# Side-chain replacements in a minibinder against poly [ADP-ribose] polymerase

The target was a eukaryotic poly [ADP-ribose] polymerase.

Target sequence: MLLWHGSRLTNFVGILSQGLRIAPPEAPATGYMFGKGVYFADLVSKSAQYCYTDRKNPVGLMLLSEVALGDVYELRKAKYMDKPPEGKHSTKGLGKKIPQESEYVKWRDGIVVPCGKPVSSNVKASELMYNEYIVYNTAQVKMQFLLKVKFHHKR

Starting binder sequence: MTEEEIEKLLDETEYTIEDLLDARFVDIDQEGDKVIVAVLPKGKPTKEQMEALKKYLAENFKSVTIKHVYRGHIYVYPKLKEIENQ

In silico complex, binder last:
């Protein structure tokens, strides 16, 4: 799948020179819903929040990457882990909102691009607003597009 | 609470959270008596901002859980006061 990653503009120098990276073992574990890995979204609006733009600095960068998810370990709430269970290759947090599946497109013979308006996923008992996709091996990620995005801030 | 009253409460809650936390983003969803709010403040909330948020939520909902999440998001899990009577 092609999946979104947003980050502060200042982080993109490192991302472009060294690739997307997994936080080191010595970094605090707090705040990582599914452990230390590379996090992606299927909603551009969710990833855009991580650009941290404002009225004075309205331009951000967003990354669209090919992510090899393999067999997905699905969860409806946070669970910290260092790697997926045996036989799984990625973790997916099931969110309440997804891009409309009828709007998905294919790119380069079978690569799914989740695009479309946010709609209900109809997933019950989820503690997540949005899908979260986590891989624990950077070899599963191939960066494809870097997008320059300008945000319209009224405040 | 009727569906209309719940909708009004959630709309008011969304605006109030946006104002109290100086948020760049607030999104809200409901499943029965459970509500989930995803909030991204413009900066790290002050202690005073968080206390104002907790006070508002305690006055308007049956119970509330707040979780701080990776990269600055705050998730709020209020429960509606009157769903248990239906």
């Amino acid at each position: 799948m092609l999946l979104w990653h947003g980050s502060r503009l200042t982080n993109f120098v490192g991302i472009l020179s060294q690739g997307l990276r997994i936080a080191p073992p010595e970094a605090p574990a707090t705040g990582y819903m599914f452990g230390k890995g590379v996090y992606f979204a299927d909603l551009v609006s969710k990833s855009a929040q991580y650009c941290y733009t404002d009225r004075k600095n309205p331009v951000g960068l967003m990354l669209l990457s090919e992510v090899a998810l393999g067999d997905v370990y699905e969860l409806r709430k946070a669970k910290y882990m260092d790697k997926p269970p045996e036989g799984k290759h990625s973790t997916k947090g099931l969110g309440k909102k997804i891009p409309q599946e009828s709007e998905y497109v294919k790119w380069r013979d079978g690569i799914v691009v989740p695009c479309g308006k946010p709609v209900s996923s109809n997933v019950k008992a989820s503690e997540l607003m949005y899908n979260e996709y986590i891989v624990y091996n950077t070899a599963q990620v191939k960066m494809q597009f870097l997008l320059k995005v300008k945000f319209h801030h009224k405040r | 609470m009727t569906e209309e009253e719940i909708e009004k409460l959630l709309d008011e809650t969304e605006y109030t959270i946006e104002d109290l936390l100086d948020a760049r983003f607030v999104d809200i969803d409901q499943e029965g008596d459970k509500v989930i709010v995803a909030v991204l403040p413009k900066g790290k909330p002050t202690k005073e901002q968080m206390e104002a948020l907790k006070k508002y939520l305690a006055e308007n909902f049956k119970s509330v859980t707040i979780k701080h999440v990776y990269r600055g998001h705050i998730y709020v899990y209020p429960k509606l006061k009157e769903i248990e009577n239906q």

Every structure and binding outcome here was a prediction drawn from a model, not a measurement.

## D27→E/R71→Q

The D27→E/R71→Q variant was compared with the starting design, and its predicted binding was judged far worse. Binder D27 had formed a salt bridge with target K97, hydrogen-bonded to Y130 and rested against M129. Binder R71 had lain against target Y50, with hydrogen bonds to Y52 and the backbone of G6.

The variant could not be placed reliably on the target. Glutamate kept the charge at position 27 but lengthened its reach, while glutamine removed the charge at 71, and either could have been responsible.

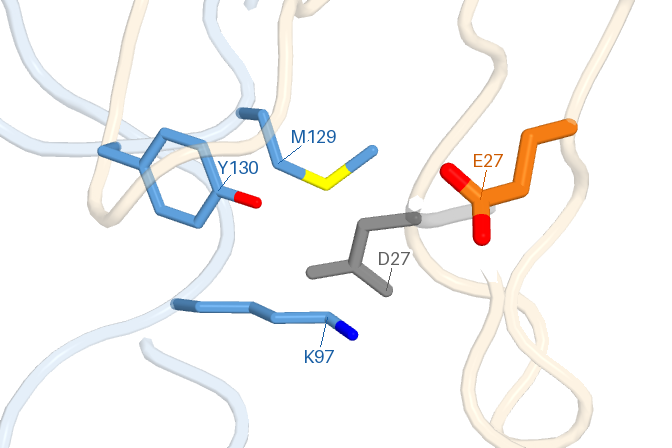
D27→E overlaid on the earlier pose, with the old side chain in gray, the new one in orange and target K97, M129 and Y130 in blue. Here and below, any dashes link polar atoms that lie close in one sampled model; the text counts only contacts that most of the models share.

## E18→Q

For E18→Q, predicted binding moved in neither direction. Binder E18, in the first helix, only grazed target R155, and glutamine did the same. The charge seemed to matter little at so marginal a contact, and the starting design was retained.

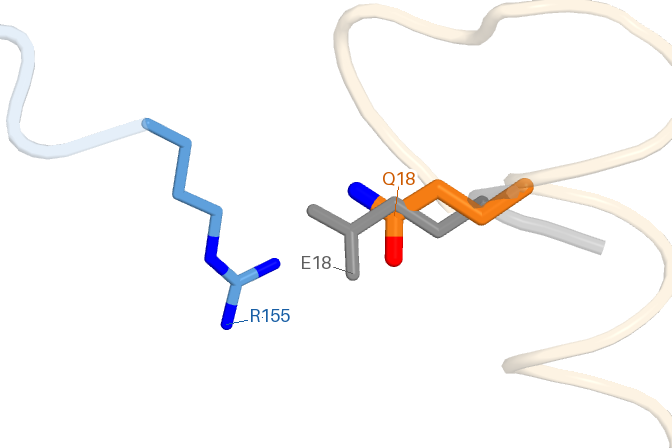
E18→Q beside target R155.

## R71→V

What R71→V did to predicted binding, relative to the starting design, was reduce it. Arginine had reached from a binder loop to the backbone of target G6 while lying along Y50. No dependable arrangement emerged for the variant, but valine is short and has no side-chain hydrogen-bond donor, so it probably could not supply the same interactions.

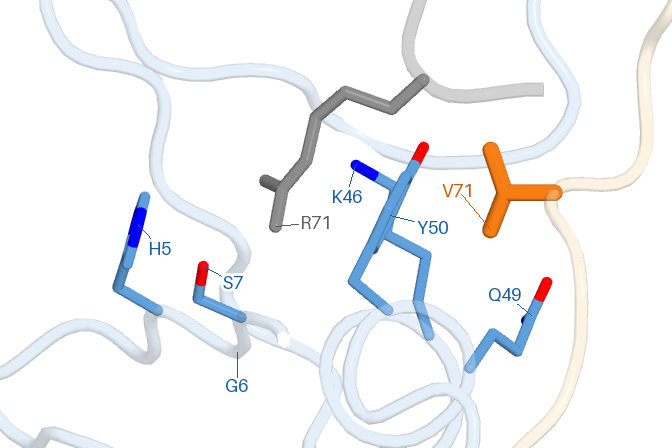
R71→V overlaid on the earlier pose, near target G6, K46, Q49 and Y50.

## I36→F/Y70→W

In essence, I36→F/Y70→W pushed predicted binding sharply downward. Binder I36, on the second strand, had nestled among target K96, E127, L128 and M129. Binder loop residue Y70 had leaned on target G31 and Y32, sharing a backbone hydrogen bond with G31. The new complex was too uncertain to interpret. Both replacements added bulk, so crowding at either site was a plausible cause.

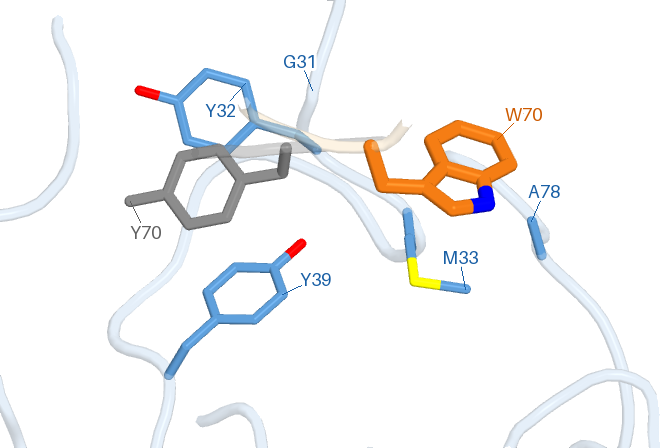
Y70→W with target G31, Y32, M33, Y39 and A78.

## E18→Q/D27→E/L40→F/R71→W

With E18→Q/D27→E/L40→F/R71→W swapped in, the design ended up a far weaker predicted binder, with no trustworthy position on the target. Binder L40 had touched target Q49 and Y52, and E18→Q had been neutral alone. Suspicion fell on disturbing the bonds from binder D27 to target K97 and Y130, or from binder R71 to target G6. Every variant lacking R71 had fared worse, although this one isolated no single cause.

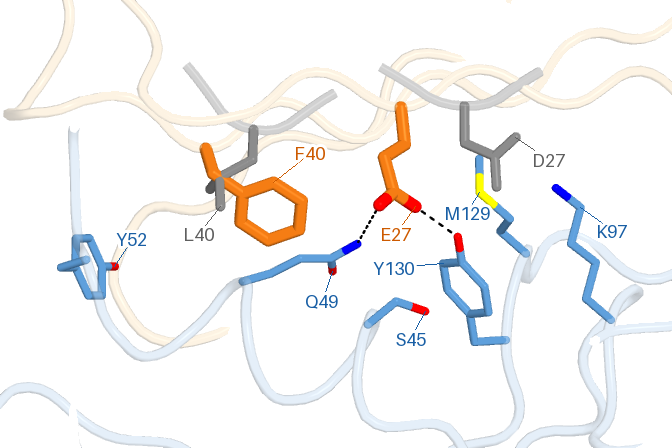
D27→E and L40→F with target Q49, Y52, K97, M129 and Y130.

## R24→L/I28→V/I36→R/K67→E

Bearing R24→L/I28→V/I36→R/K67→E, the binder was predicted to bind less strongly. Binder R24 had contacted target Y52 and hydrogen-bonded to the T53 backbone, while binder I28 had merely brushed target K97 and M129. Binder K67 had formed a salt bridge with target E127.

The new contacts could not be established. Leucine had no side-chain donor, arginine at 36 may have crowded the like-charged target K96, and glutamate at 67 may have repelled target E127. Any of these could have contributed.

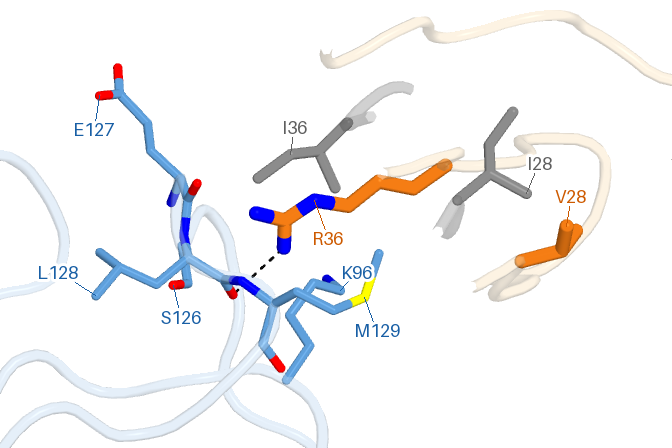
I36→R and I28→V with target K96, E127, L128 and M129.

## Y70→F/Y77→I

Set against the starting design, Y70→F/Y77→I was judged worse in predicted binding, and its placement was uncertain. Phenylalanine kept the ring that had met target G31 and Y32 but dropped the hydroxyl. Binder Y77, on the fourth strand, had rested on target E127 and hydrogen-bonded to its backbone, a bond that an isoleucine side chain could not make. The two effects were not separated.

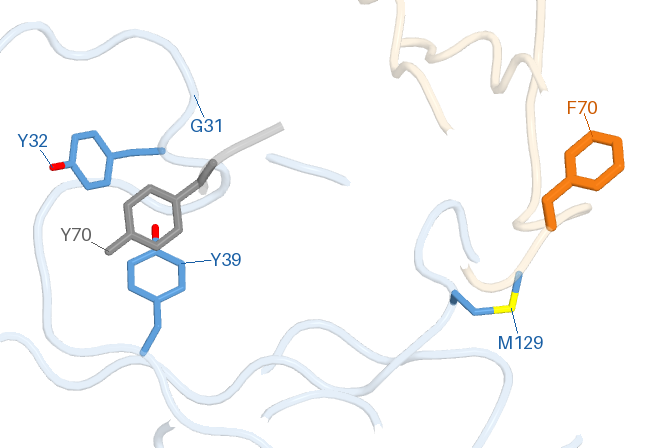
Y70→F overlaid on the earlier pose, with target G31, Y32, Y39 and M129.

## V69→Y

For V69→Y, the direction of predicted binding was steeply upward. On the binder's third strand, valine had reached only target M33, whereas tyrosine also reached G31 and A78. The larger ring probably covered loop surface that valine had left open, where the target's small glycine and alanine allowed a close approach.

Elsewhere, binder I36 lost contact with target L128, and binder H73 lost its hydrogen bond to target Q49 and its packing against Y50. Despite these losses, the variant became the best design so far.

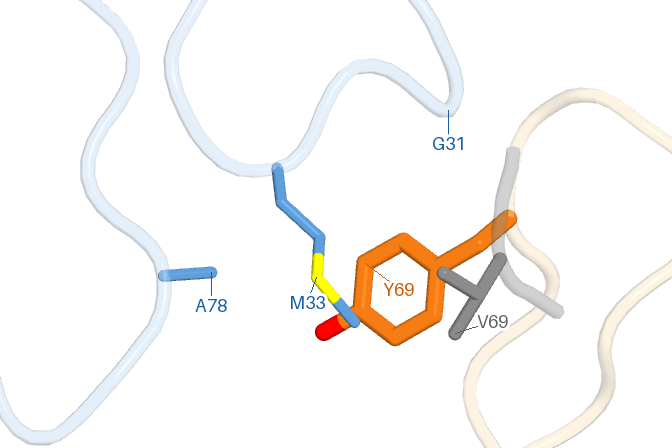
V69→Y with target G31, M33 and A78.

## L40→F/H73→E

The predicted effect of L40→F/H73→E, relative to the best design so far, was to improve binding. Binder L40 had met target Q49 and Y52, while F40 met Q49, Y50 and Y130, an aromatic setting likely to suit its ring. Binder E73 kept the histidine's hydrogen bond to target Y50 and also packed against it, although it lay close to the like-charged target E132.

Contacts between binder F25 and target Y130, and between binder Y75 and target M33, disappeared. Both replacements were carried forward, and neither could be credited alone.

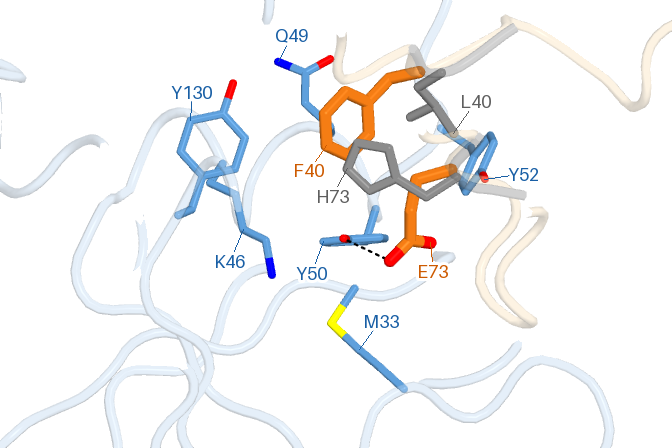
L40→F and H73→E with target Q49, Y50, Y52 and Y130.

## F25→K

F25→K moved predicted binding essentially nowhere. On the binder's first strand, lysine lay against target Q49 as phenylalanine had, suggesting that this contact did not require a ring. The replacement was not adopted from this variant.

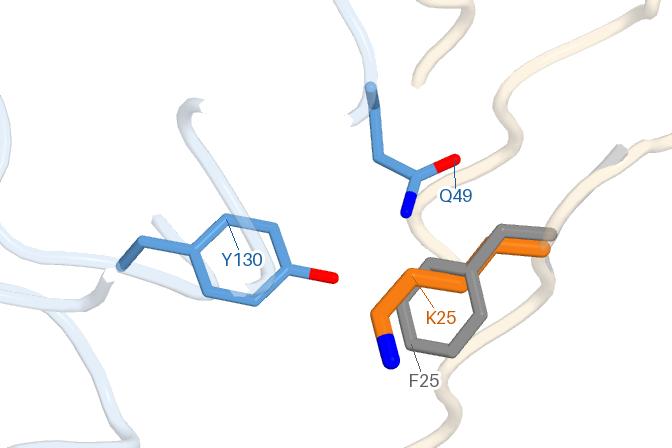
F25→K with target Q49 and Y130.

## E18→D/A23→R/R24→L/I28→L

Swapping in E18→D/A23→R/R24→L/I28→L left a much weaker predicted binder. In the best design so far, binder E18 formed a salt bridge with target R155, and binder R24 lay against target Q49 and Y52. Binder A23 and I28 made little or no contact.

No convincing complex was obtained. The shorter acid or the leucine at 24 might have weakened those interactions, but an effect on the binder's own shape was also possible.

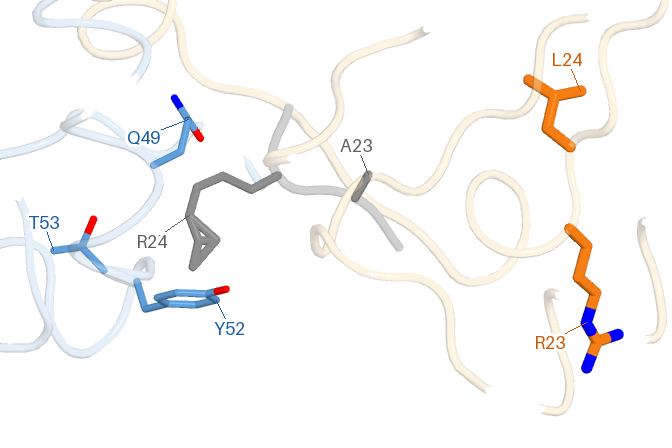
R24→L and A23→R overlaid on the earlier pose, with target Q49, Y52 and T53.

## R24→F/F40→M

Carrying R24→F/F40→M, the binder was expected to bind far less strongly, and its position could not be settled. Methionine removed the ring that had fitted against target Q49, Y50 and Y130. Phenylalanine replaced a flexible, charged chain beside target Q49 and Y52. Every variant with a hydrophobic residue at 24 had lost ground, though always alongside other replacements.

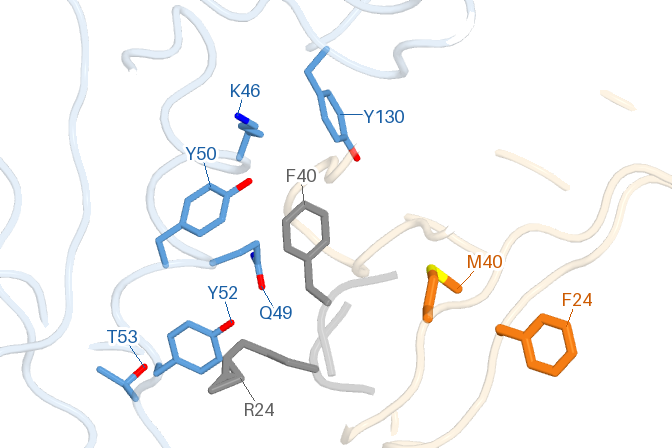
R24→F and F40→M overlaid on the earlier pose, with target Q49, Y50, Y52 and Y130.

## A23→N/F25→W/D29→K/P41→F

Compared with the best design so far, A23→N/F25→W/D29→K/P41→F was judged far worse in predicted binding. Binder K29 still touched target K96 and M129, but the aspartate's salt bridge to K96 was gone, and binder E31 no longer rested on target K124.

Binder W25 kept the contact with target Q49, position 23 still had no lasting contact, and position 41 still skimmed target Y52. Charge reversal beside target K96 was therefore the most evident explanation, although it was not tested alone.

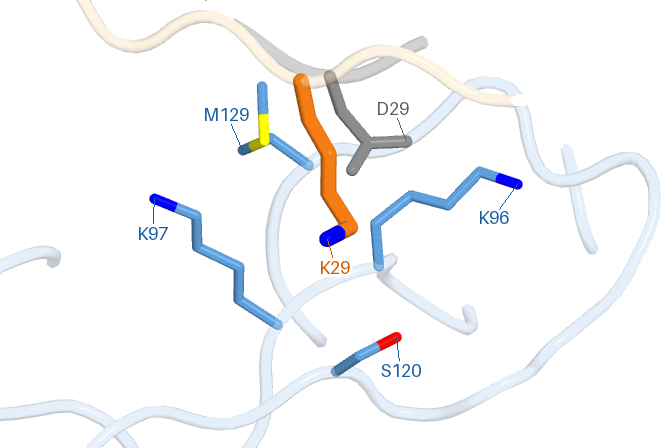
D29→K with target K96, K97, S120 and M129.

## R24→K

For R24→K, predicted binding showed no clear shift. Lysine preserved the contacts with target Q49 and Y52 and added a hydrogen bond to the Q49 backbone. Either long, basic side chain appeared to serve, and the best design so far was unchanged.

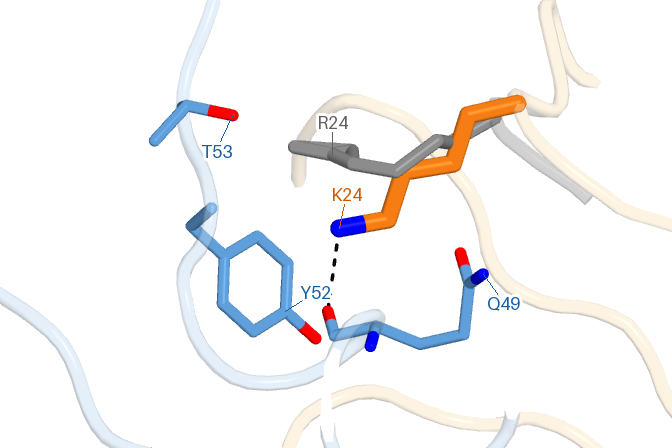
R24→K with target Q49, Y52 and T53.

## E7→K/R24→K/F25→K/Y77→H

What E7→K/R24→K/F25→K/Y77→H did to predicted binding was improve it, and all four replacements were carried forward. Binder K24 and K25 met target Q49 as they had individually, and binder K7 made no persistent contact. Binder H77 reproduced the tyrosine's packing against target E127 and the hydrogen bond to its backbone.

Binder A38 gained contact with target Y130, and binder Y75 regained target M33, while binder D27 stopped packing against target K97 but kept the salt bridge. Because the replacements at 24 and 25 had each been neutral, the gain presumably came from E7→K, Y77→H or the combination. The contacts did not show which.

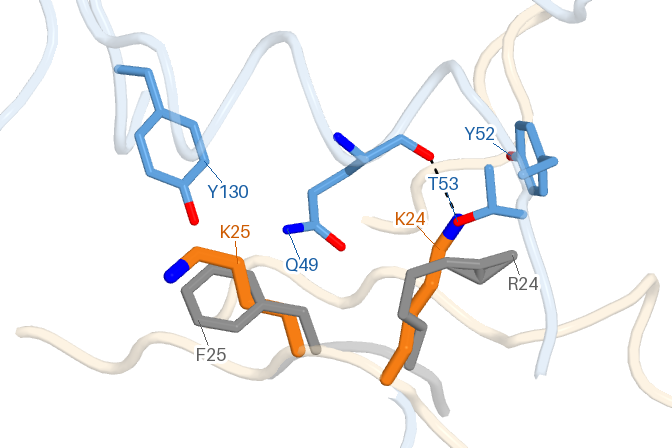
R24→K and F25→K with target Q49, Y52, T53 and Y130.

## D22→N

Put simply, D22→N drove predicted binding far downward. Binder D22 sat in a loop without sustained target contact, and the variant had no reliable placement, so contacts did not explain the loss. The aspartate may have helped shape the loop leading into the first strand.

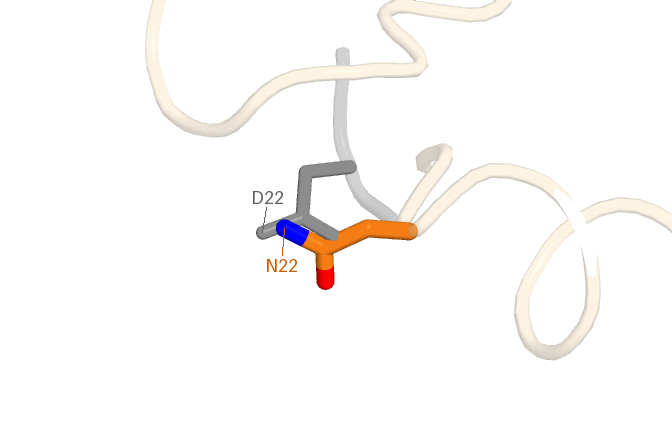
D22→N overlaid on the earlier pose, with no target residue close enough to be drawn.

## I28→S

With I28→S swapped in, the binder came out far weaker in the prediction, and its binding geometry was unresolved. Binder I28 had only glanced off target M129, which seemed too little to explain the result. Because side chains alternate along a strand, it may instead have supported the fold behind binder D27 and D29, a role poorly suited to a small, polar serine.

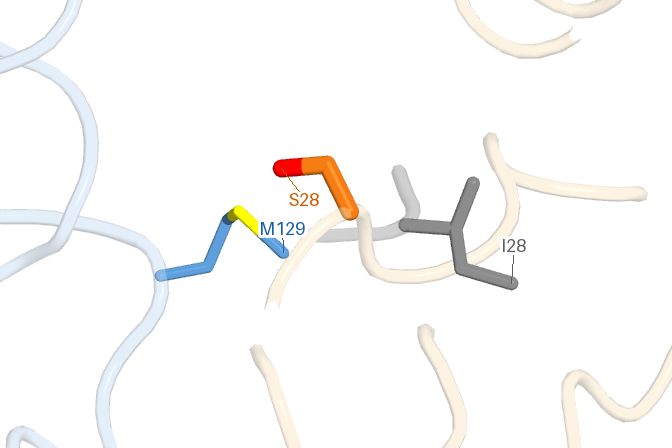
I28→S overlaid on the earlier pose, with target M129.

## The final design and what the predictions favored

The best design overall carried E7→K/R24→K/F25→K/L40→F/V69→Y/H73→E/Y77→H and was predicted to bind far better than the starting design.

Final binder sequence: MTEEEIKKLLDETEYTIEDLLDAKKVDIDQEGDKVIVAVFPKGKPTKEQMEALKKYLAENFKSVTIKHYYRGEIYVHPKLKEIENQ

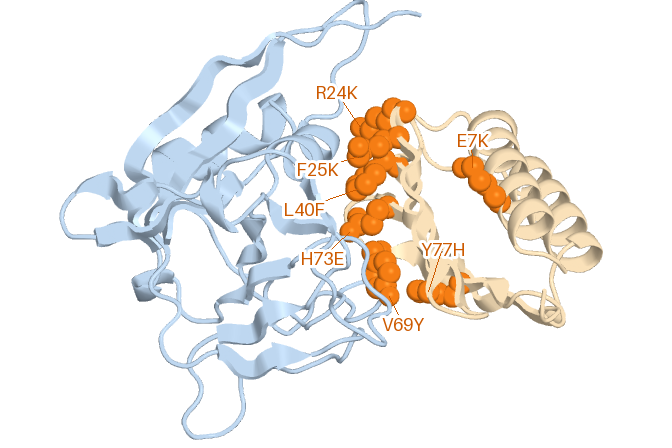
The whole final complex, with the target in pale blue, the binder in pale orange and side chains that differ from the start as orange spheres.

The predictions favored a binder sheet presenting aromatic and hydrophobic side chains to the target. The clearest preference was for tyrosine at 69, covering target G31, M33 and A78. Phenylalanine at 40 and glutamate at 73 were favored as a pair around target Y50. Binder I36, A38 and Y75 gathered around target M129, and binder Y70 lay against target G31 and Y32.

Polar contacts completed the modelled interface. Acidic residues at binder positions 27, 29 and 31 faced target K96 and K97. Arginine was preferred at 71, where it finally packed against target Y39 and Y50 and formed a salt bridge with E132, despite lying near K46. Binder position 24 accepted arginine or lysine, 25 accepted phenylalanine or lysine, and 77 suited a ring able to hydrogen-bond to the backbone of target E127.

Single replacements argued against valine at 71, asparagine at 22 and serine at 28, even though the last two positions hardly met the target. Combined replacements argued more tentatively against lengthening binder D27, reversing the charge at 29, adding bulk at 36 or 70, and making position 24 hydrophobic.